The target was the bacterial CdiA-CT RNase A domain-containing protein from Eubacteriales.

Target sequence: MDKNGGHIQQRHVGKSNEFLLNRAAKERLDATSFSNKRTATKAIQENIRKNADQISNWLNNPKANYPLTLETTHQYPIGYGVKTTSGVMRGKKLYPKASKNVTYDLTSSKVFIVKDPQMPNKYKIITAYPVID

Starting minibinder: DIDKEFDKLLKLIKKFINKYEKNGKISLKEARKIFGKLFKMLKELEEKAKNSKDPEEYMEMIKQQREFVKALKSDVMFEAMEEEEEEEEQ

This is the structural model for those sequences.
Amino acid sequence: MDKNGGHIQQRHVGKSNEFLLNRAAKERLDATSFSNKRTATKAIQENIRKNADQISNWLNNPKANYPLTLETTHQYPIGYGVKTTSGVMRGKKLYPKASKNVTYDLTSSKVFIVKDPQMPNKYKIITAYPVID
Amino acid sequence: DIDKEFDKLLKLIKKFINKYEKNGKISLKEARKIFGKLFKMLKELEEKAKNSKDPEEYMEMIKQQREFVKALKSDVMFEAMEEEEEEEEQ
Repeated sequence: MDKNGGHIQQRHVGKSNEFLLNRAAKERLDATSFSNKRTATKAIQENIRKNADQISNWLNNPKANYPLTLETTHQYPIGYGVKTTSGVMRGKKLYPKASKNVTYDLTSSKVFIVKDPQMPNKYKIITAYPVID
Repeated sequence: DIDKEFDKLLKLIKKFINKYEKNGKISLKEARKIFGKLFKMLKELEEKAKNSKDPEEYMEMIKQQREFVKALKSDVMFEAMEEEEEEEEQ
């Protein structure tokens, strides 16, 4: 997992609620995490497997040099997250009382890949995370 | 030429990813500049695509690129903000 995506994708595995609340507030984007590394690996592998035809078509199309976004829904919980409006910043700190909007039991994932001739599969995972509906 | 503009955008994205993966960090100022430029290019591409003869295909490509750049920005900007806070504490 880490070998395919470097340190960018590590920001979505096993993160605390405080980390996600702070991130959502600072980035003004949803902040999500897979529950743990095992769940992340399982979910990403299932996402890739379910999208295998899309990946193959993209790899075999030499004009498709853009990143590919892969989406799927799993039959099990994969993580949790915070919507961008969940946190309240006072100075540089996120205050948890005003930031308690954590969504649990997320079941959908996104995986972002780019072509990479150096990889055995000819693509590299750049990032992946659970999705808040 | 919209295809050439797409190639410029993709080249800039790949160059940034390679640099960021190698260095592991970026200043907050540099990150804001790069992502501001990327979103500006995406907006210009969207306007060109809307006025093209076959806008549906280009608009889908732009949607995918915008989603990727948003995901990339989220990961990069948060780390840059964390590093700036650490420097201020020292």

All structures and binding outcomes here are computational estimates, and none has been measured.

The first variant was L10Q + F68H + E79K + M81H. The binder's Leu10 had rested against the target's Asn65 and Tyr66, and its Phe68 against a nonpolar patch of Pro67, Phe112, Val114 and Ile126. Its Glu79 had formed a salt bridge with target Arg11, and its Met81 had touched target Lys26. The variant was predicted to bind far worse than the starting design, which remained the reference. No reliable binding arrangement emerged. Polar groups on nonpolar surfaces and a lysine facing Arg11 were both plausible causes.

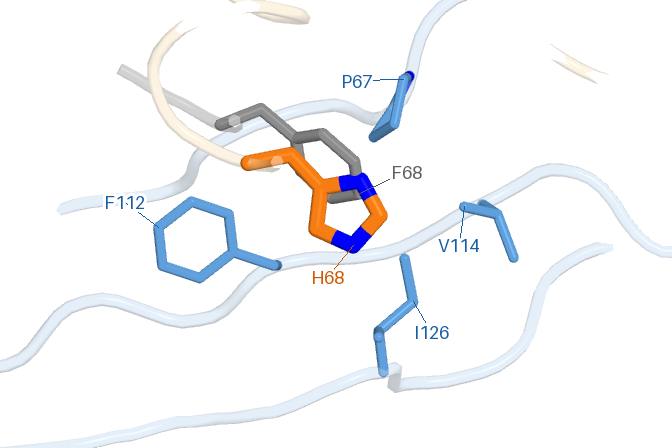
F68H is shown with target Pro67, Phe112, Val114 and Ile126, with the old side chain gray, the new one orange and target residues blue. Here and below, any dashes link polar atoms that lie close in one sampled model; some don't hold up in repeat predictions, and the text doesn't count them.

F68Y alone added a hydroxyl to the binder ring lying on that nonpolar patch. It underperformed the reference in silico and could not be placed reliably on the target. The site may have lacked room for the hydroxyl, or a partner to replace the water it would shed.

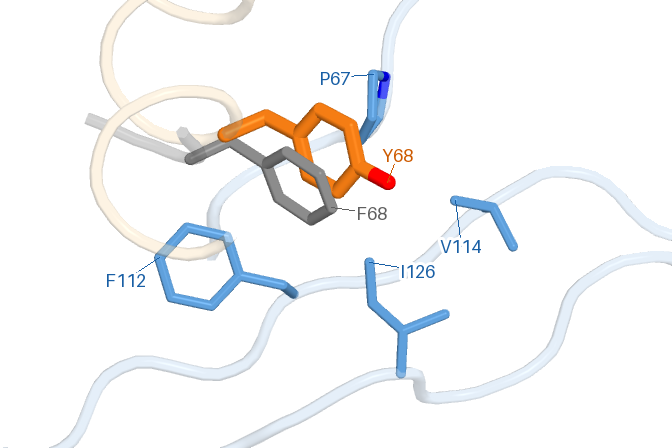
F68Y is shown with target Pro67, Phe112, Val114 and Ile126.

In L10R + E21S + Q64E + D75S, binder Leu10 was replaced again, along with Glu21, which had grazed target Lys124, and Gln64, which had grazed target Pro67, Leu68 and Thr69. Binder Asp75 had hydrogen-bonded to the target's His12 and Thr127, paired with Arg23, and touched Ile8 and Arg11. Predicted binding was far worse, with no dependable model of the complex. Losing the well-connected aspartate was a likely contributor, though its effect was not isolated.

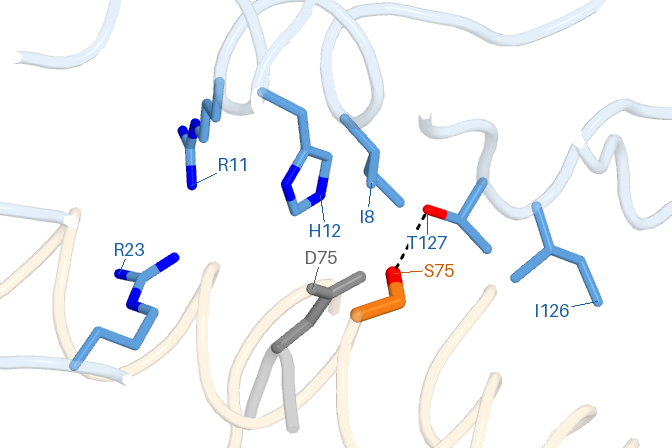
D75S is shown with target Ile8, Arg11, His12, Arg23, Ile126 and Thr127.

F78Y + E79G + E82Q + E85Y altered the end of the binder's third helix. Phe78 had lain against target Phe19, Arg23 and Glu27, while Glu79 and Glu85 had paired with target Arg11 and Lys26, respectively. Glu82 had no steady partner. The variant performed about as well as the reference in silico and was not kept. Tyr78 retained contact with Phe19 and Arg23, and both salt bridges disappeared, suggesting that neither was essential.

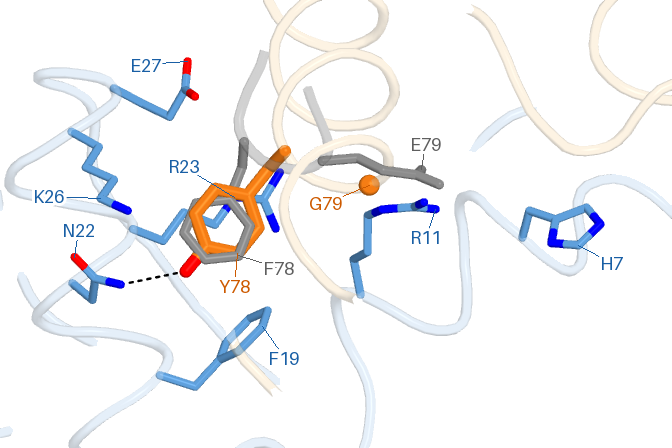
F78Y and E79G are shown with target His7, Arg11, Phe19, Asn22, Arg23, Lys26 and Glu27.

F68W + E88A enlarged the binder ring on the nonpolar patch and removed a glutamate with no lasting target contact. This pair was predicted to bind far worse, and its placement was uncertain. Crowding by the bulky indole was the likelier explanation, although Ala88 was not tested separately.

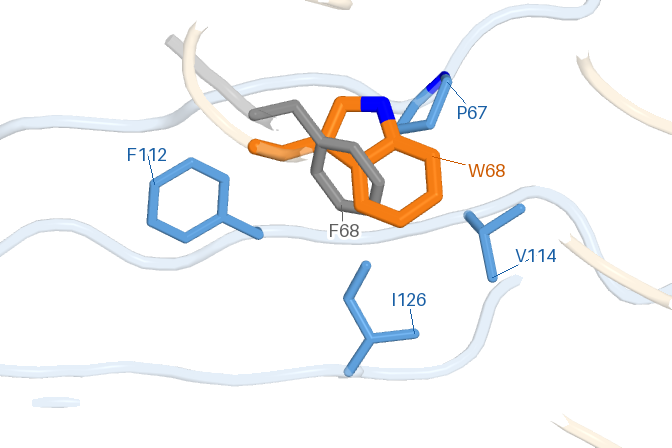
F68W is shown with target Pro67, Phe112, Val114 and Ile126.

E21R reversed the charge of a binder residue that had lightly touched target Lys124. The variant underperformed in silico and gave no trustworthy bound structure. An arginine near that lysine probably turned a weak attraction into repulsion.

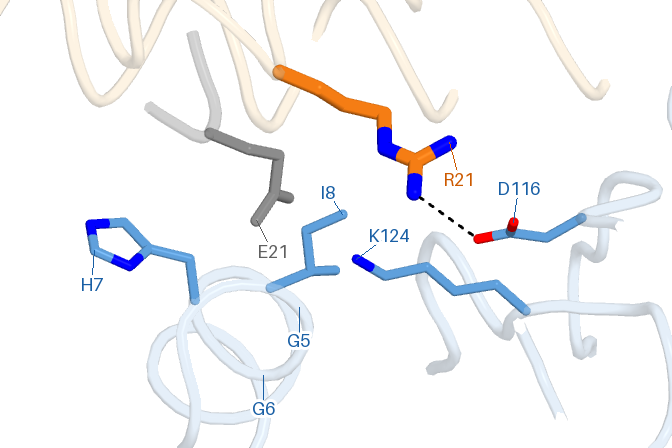
E21R is shown with target Gly5, Gly6, His7, Ile8, Asp116 and Lys124.

L10Y + M81K replaced the binder's leucine beside target Asn65 and Tyr66 and its methionine beside target Lys26. The variant was predicted to bind far better and became the reference. Tyr10 kept the leucine's partners, while Lys81 made no steady contact. Binder Ile13 and Ile17 now reached target Pro67 and Ile126, respectively, and binder Gln65 hydrogen-bonded to the Pro67 backbone. The aromatic ring may have seated the first helix better, but the two replacements shared the credit.

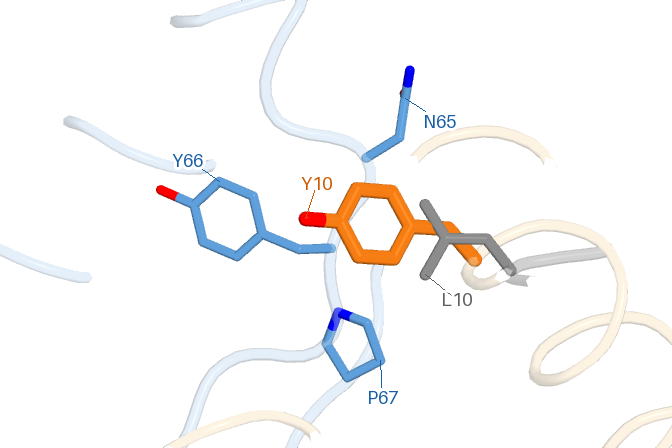
L10Y is shown with target Asn65, Tyr66 and Pro67.

Q65N shortened the binder side chain that had just formed that backbone hydrogen bond. It outperformed the reference in silico and took its place. The asparagine only brushed target Tyr66 and Pro67, and contacts from binder Ile13 to Pro67 and from binder Ala71 to target Tyr129 were lost. However, binder Asp7 gained a hydrogen bond to the target's Asn65, and binder Tyr10 reached target Val114. The shorter side chain perhaps let the helices settle more favorably.

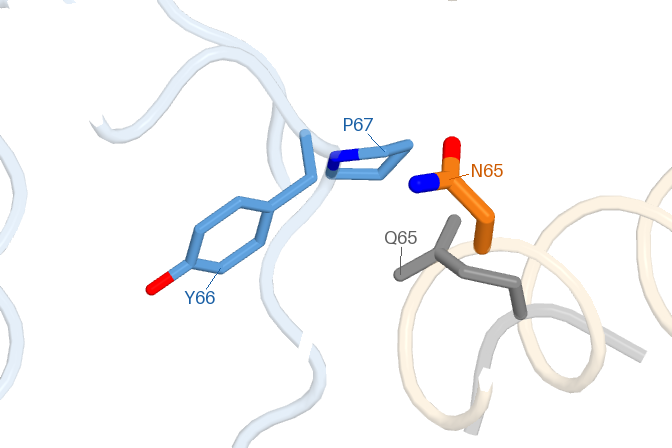
Q65N is shown with target Tyr66 and Pro67.

Next came E21D + F68I. Binder Glu21 by now formed a salt bridge with target Lys124, and binder Phe68 still covered the nonpolar patch. The pair was predicted to bind worse. Asp21 kept the bridge and added a hydrogen bond to target His7, but Ile68 missed target Val114, and binder Tyr20 and Asp75 both lost target Ile8. Either the shorter acid or the branched isoleucine could have disturbed the fit.

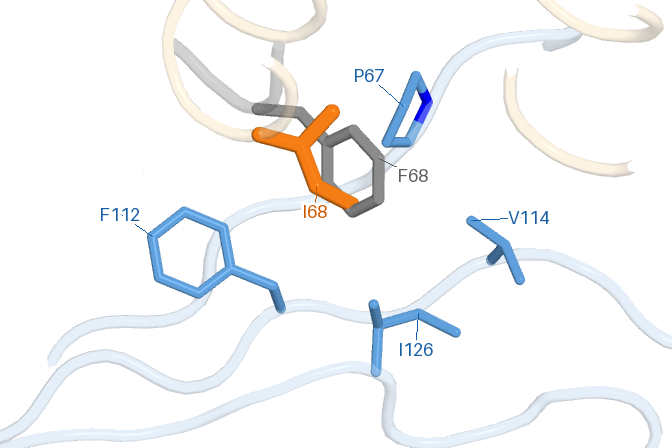
F68I is shown with target Pro67, Phe112, Val114 and Ile126.

Y20R + E21S + F68Y + E85Q replaced binder Tyr20, which had touched target His7 and Ile8, and Phe68 on the patch. It also removed the binder acids paired with target Lys124 and Lys26. The variant underperformed by a wide margin in silico, leaving no credible bound arrangement. Tyr68 had already been unfavorable alone, and extra positive charge facing a basic surface probably added to the cost.

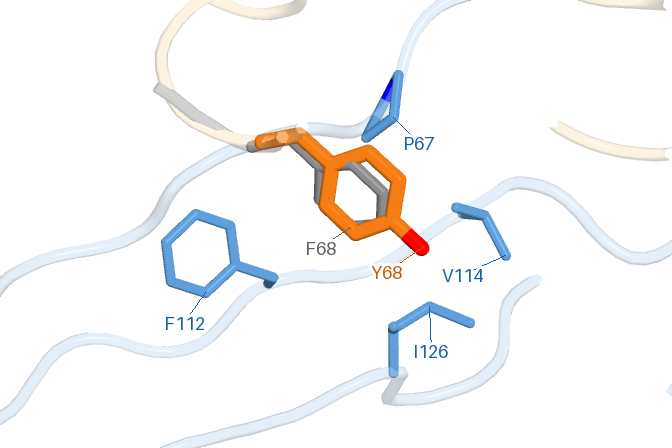
F68Y is shown with target Pro67, Phe112, Val114 and Ile126.

In G24S + M61H + E67D + F78M, binder Gly24 had skimmed target His7, and Met61 had rested on target Tyr66. Binder Glu67 had touched target Thr69 and Phe112 and paired with Lys110, despite lying near the like-charged Glu71. Binder Phe78 had spanned target Phe19, Arg23 and Glu27. The variant was predicted to bind worse. His61 retained Tyr66, but Asp67 lost the salt bridge and Met78 kept only Arg23. Reduced reach and the loss of a broad ring were plausible causes.

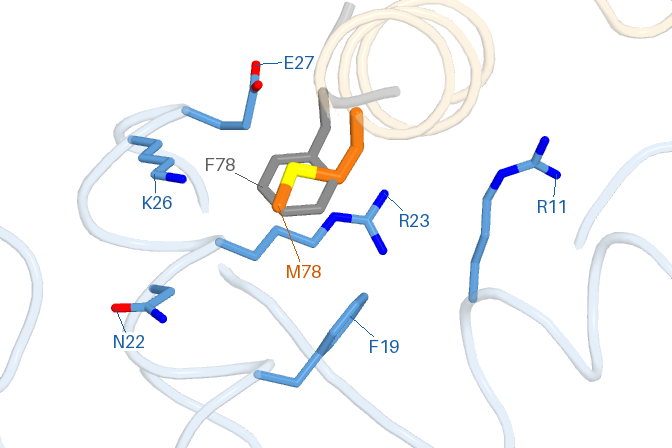
F78M is shown with target Arg11, Phe19, Asn22, Arg23, Lys26 and Glu27.

N23D changed a binder residue with no steady target partner. Predicted binding was essentially unchanged, and the reference stayed. Asp23 also made no lasting contact, so its charge was probably too remote to matter.

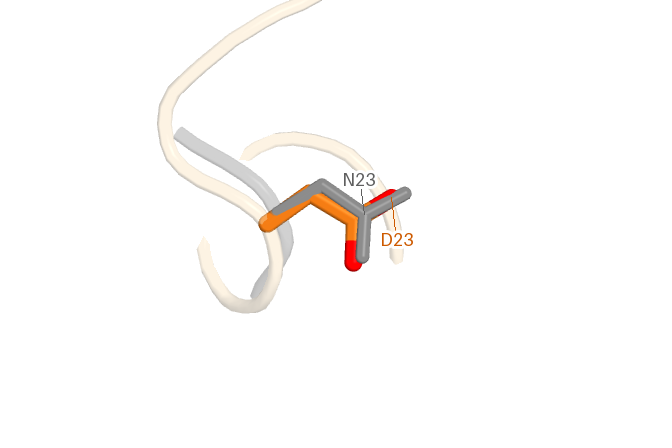
N23D is shown with no target residue near enough to draw.

D7A + D54E + I62V + F68A removed binder Asp7, hydrogen-bonded to target Asn65, and the Phe68 ring on the nonpolar patch. Binder Asp54 and Ile62 had no steady target contacts. This variant outperformed the reference in silico and replaced it. Ala7 only grazed Asn65, and Ala68 kept only Pro67. Elsewhere, binder Asp3 reached target Lys63, Ile17 reached target Val114, and Asn18 hydrogen-bonded to target Lys124. Removing the ring may have let the first helix approach more closely, although no single replacement could be credited.

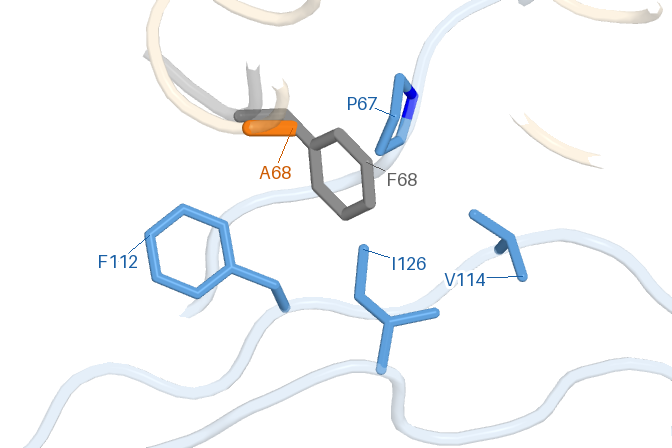
F68A is shown with target Pro67, Phe112, Val114 and Ile126.

D3H + E21M + M77N + K81Y replaced binder Asp3, Glu21 and Lys81, which in this reference formed salt bridges with target Lys63, Lys124 and Glu27, respectively. Binder Met77 had lightly touched Glu27. The variant was predicted to bind worse. The bridges vanished, Met21 lay against target His7, Tyr81 lay against target Lys26, and binder Tyr20 lost target Arg11. The new contacts apparently did not make up for the charge pairs.

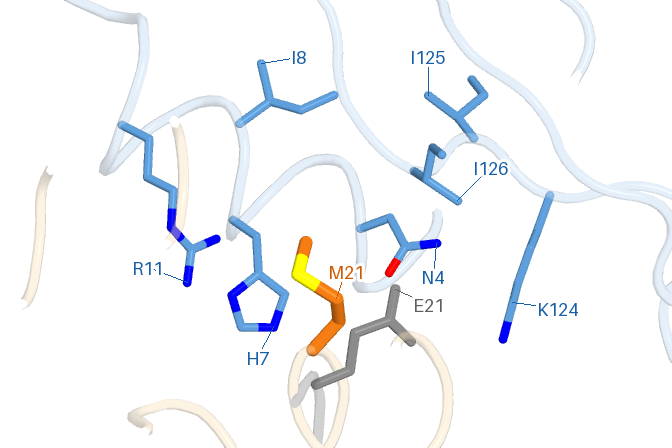
E21M is shown with target Asn4, His7, Ile8, Arg11, Lys124, Ile125 and Ile126.

K33R exchanged basic residues in the binder's second helix, where the lysine had no lasting target contact. It roughly matched the reference in silico and was not adopted. The arginine found no partner either, consistent with a position outside the interface.

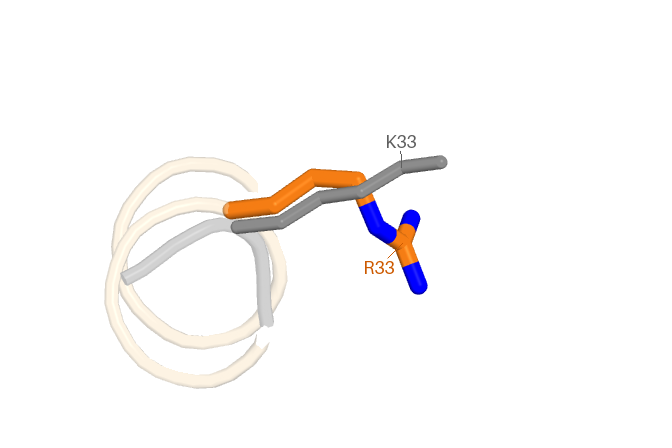
K33R is shown with no target residue near enough to draw.

D75H + K81L replaced binder Asp75, which had engaged target Arg11, His12, Arg23 and Thr127, and binder Lys81, the partner of target Glu27. The pair was predicted to bind far worse. His75 still touched Arg11 and hydrogen-bonded to Thr127, but lost the links to His12 and Arg23, while Leu81 made no steady contact. Histidine probably could not substitute for a carboxylate among basic residues, though the lost Glu27 bridge may also have mattered.

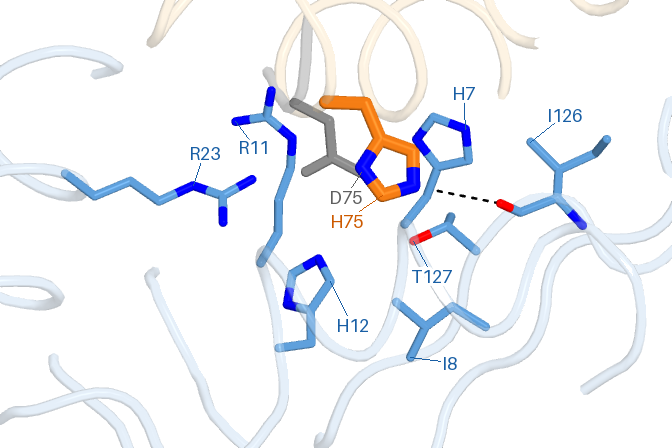
D75H is shown with target His7, Ile8, Arg11, His12, Arg23, Ile126 and Thr127.

D75I alone replaced the binder's aspartate in that same polar site. It underperformed heavily in silico. Ile75 touched target Ile8 and Thr127 but made no hydrogen bonds or salt bridge, and binder Tyr20 and Ser74 lost their hydrogen bonds to target Arg11 and Arg23, respectively. Together with the serine and histidine variants, this suggested that the site needed a negatively charged hydrogen-bond acceptor.

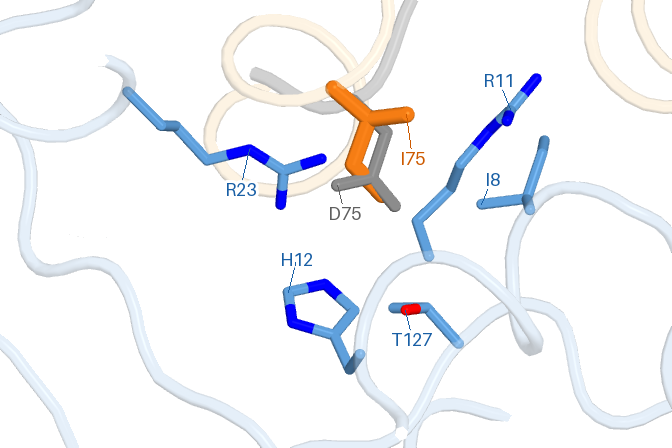
D75I is shown with target Ile8, Arg11, His12, Arg23 and Thr127.

The best design carried D7A + L10Y + D54E + I62V + Q65N + F68A + M81K. It had a confidently modelled interface and was predicted to bind far better than the starting design.

Final sequence: DIDKEFAKLYKLIKKFINKYEKNGKISLKEARKIFGKLFKMLKELEEKAKNSKEPEEYMEMVKQNREAVKALKSDVMFEAKEEEEEEEEQ

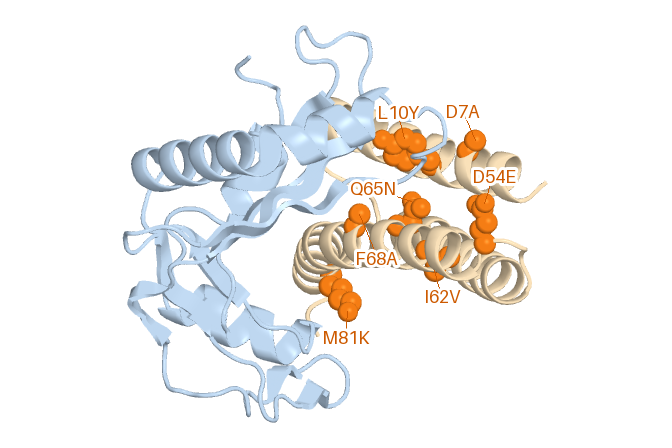
The final complex is shown with the target pale blue, the binder pale orange and side chains differing from the start as orange spheres.

Overall, the predictions favored a binder that met this target's basic residues with acids and its nonpolar surface without crowding. Binder Asp75, facing target Arg11, His12, Arg23 and Thr127, was the clearest requirement. Acids at binder positions 3, 21 and 67 suited target Lys63, Lys124 and Lys110, while those at 79 and 85 appeared more dispensable.

Aromatic residues were favored at binder position 10, where tyrosine finally spanned target Asn65, Tyr66, Pro67, Val114 and Lys115, at position 20 beside target Ile8 and Arg11, and at position 78 against target Phe19 and Arg23. Asparagine was preferred to glutamine at binder position 65. The best design used alanine at 68, with binder Ile17, Ala71 and Leu72 covering the rest of the nonpolar patch. The predictions argued against polar or larger rings at binder position 68, a positive charge at 21, and giving up the carboxylate at 75.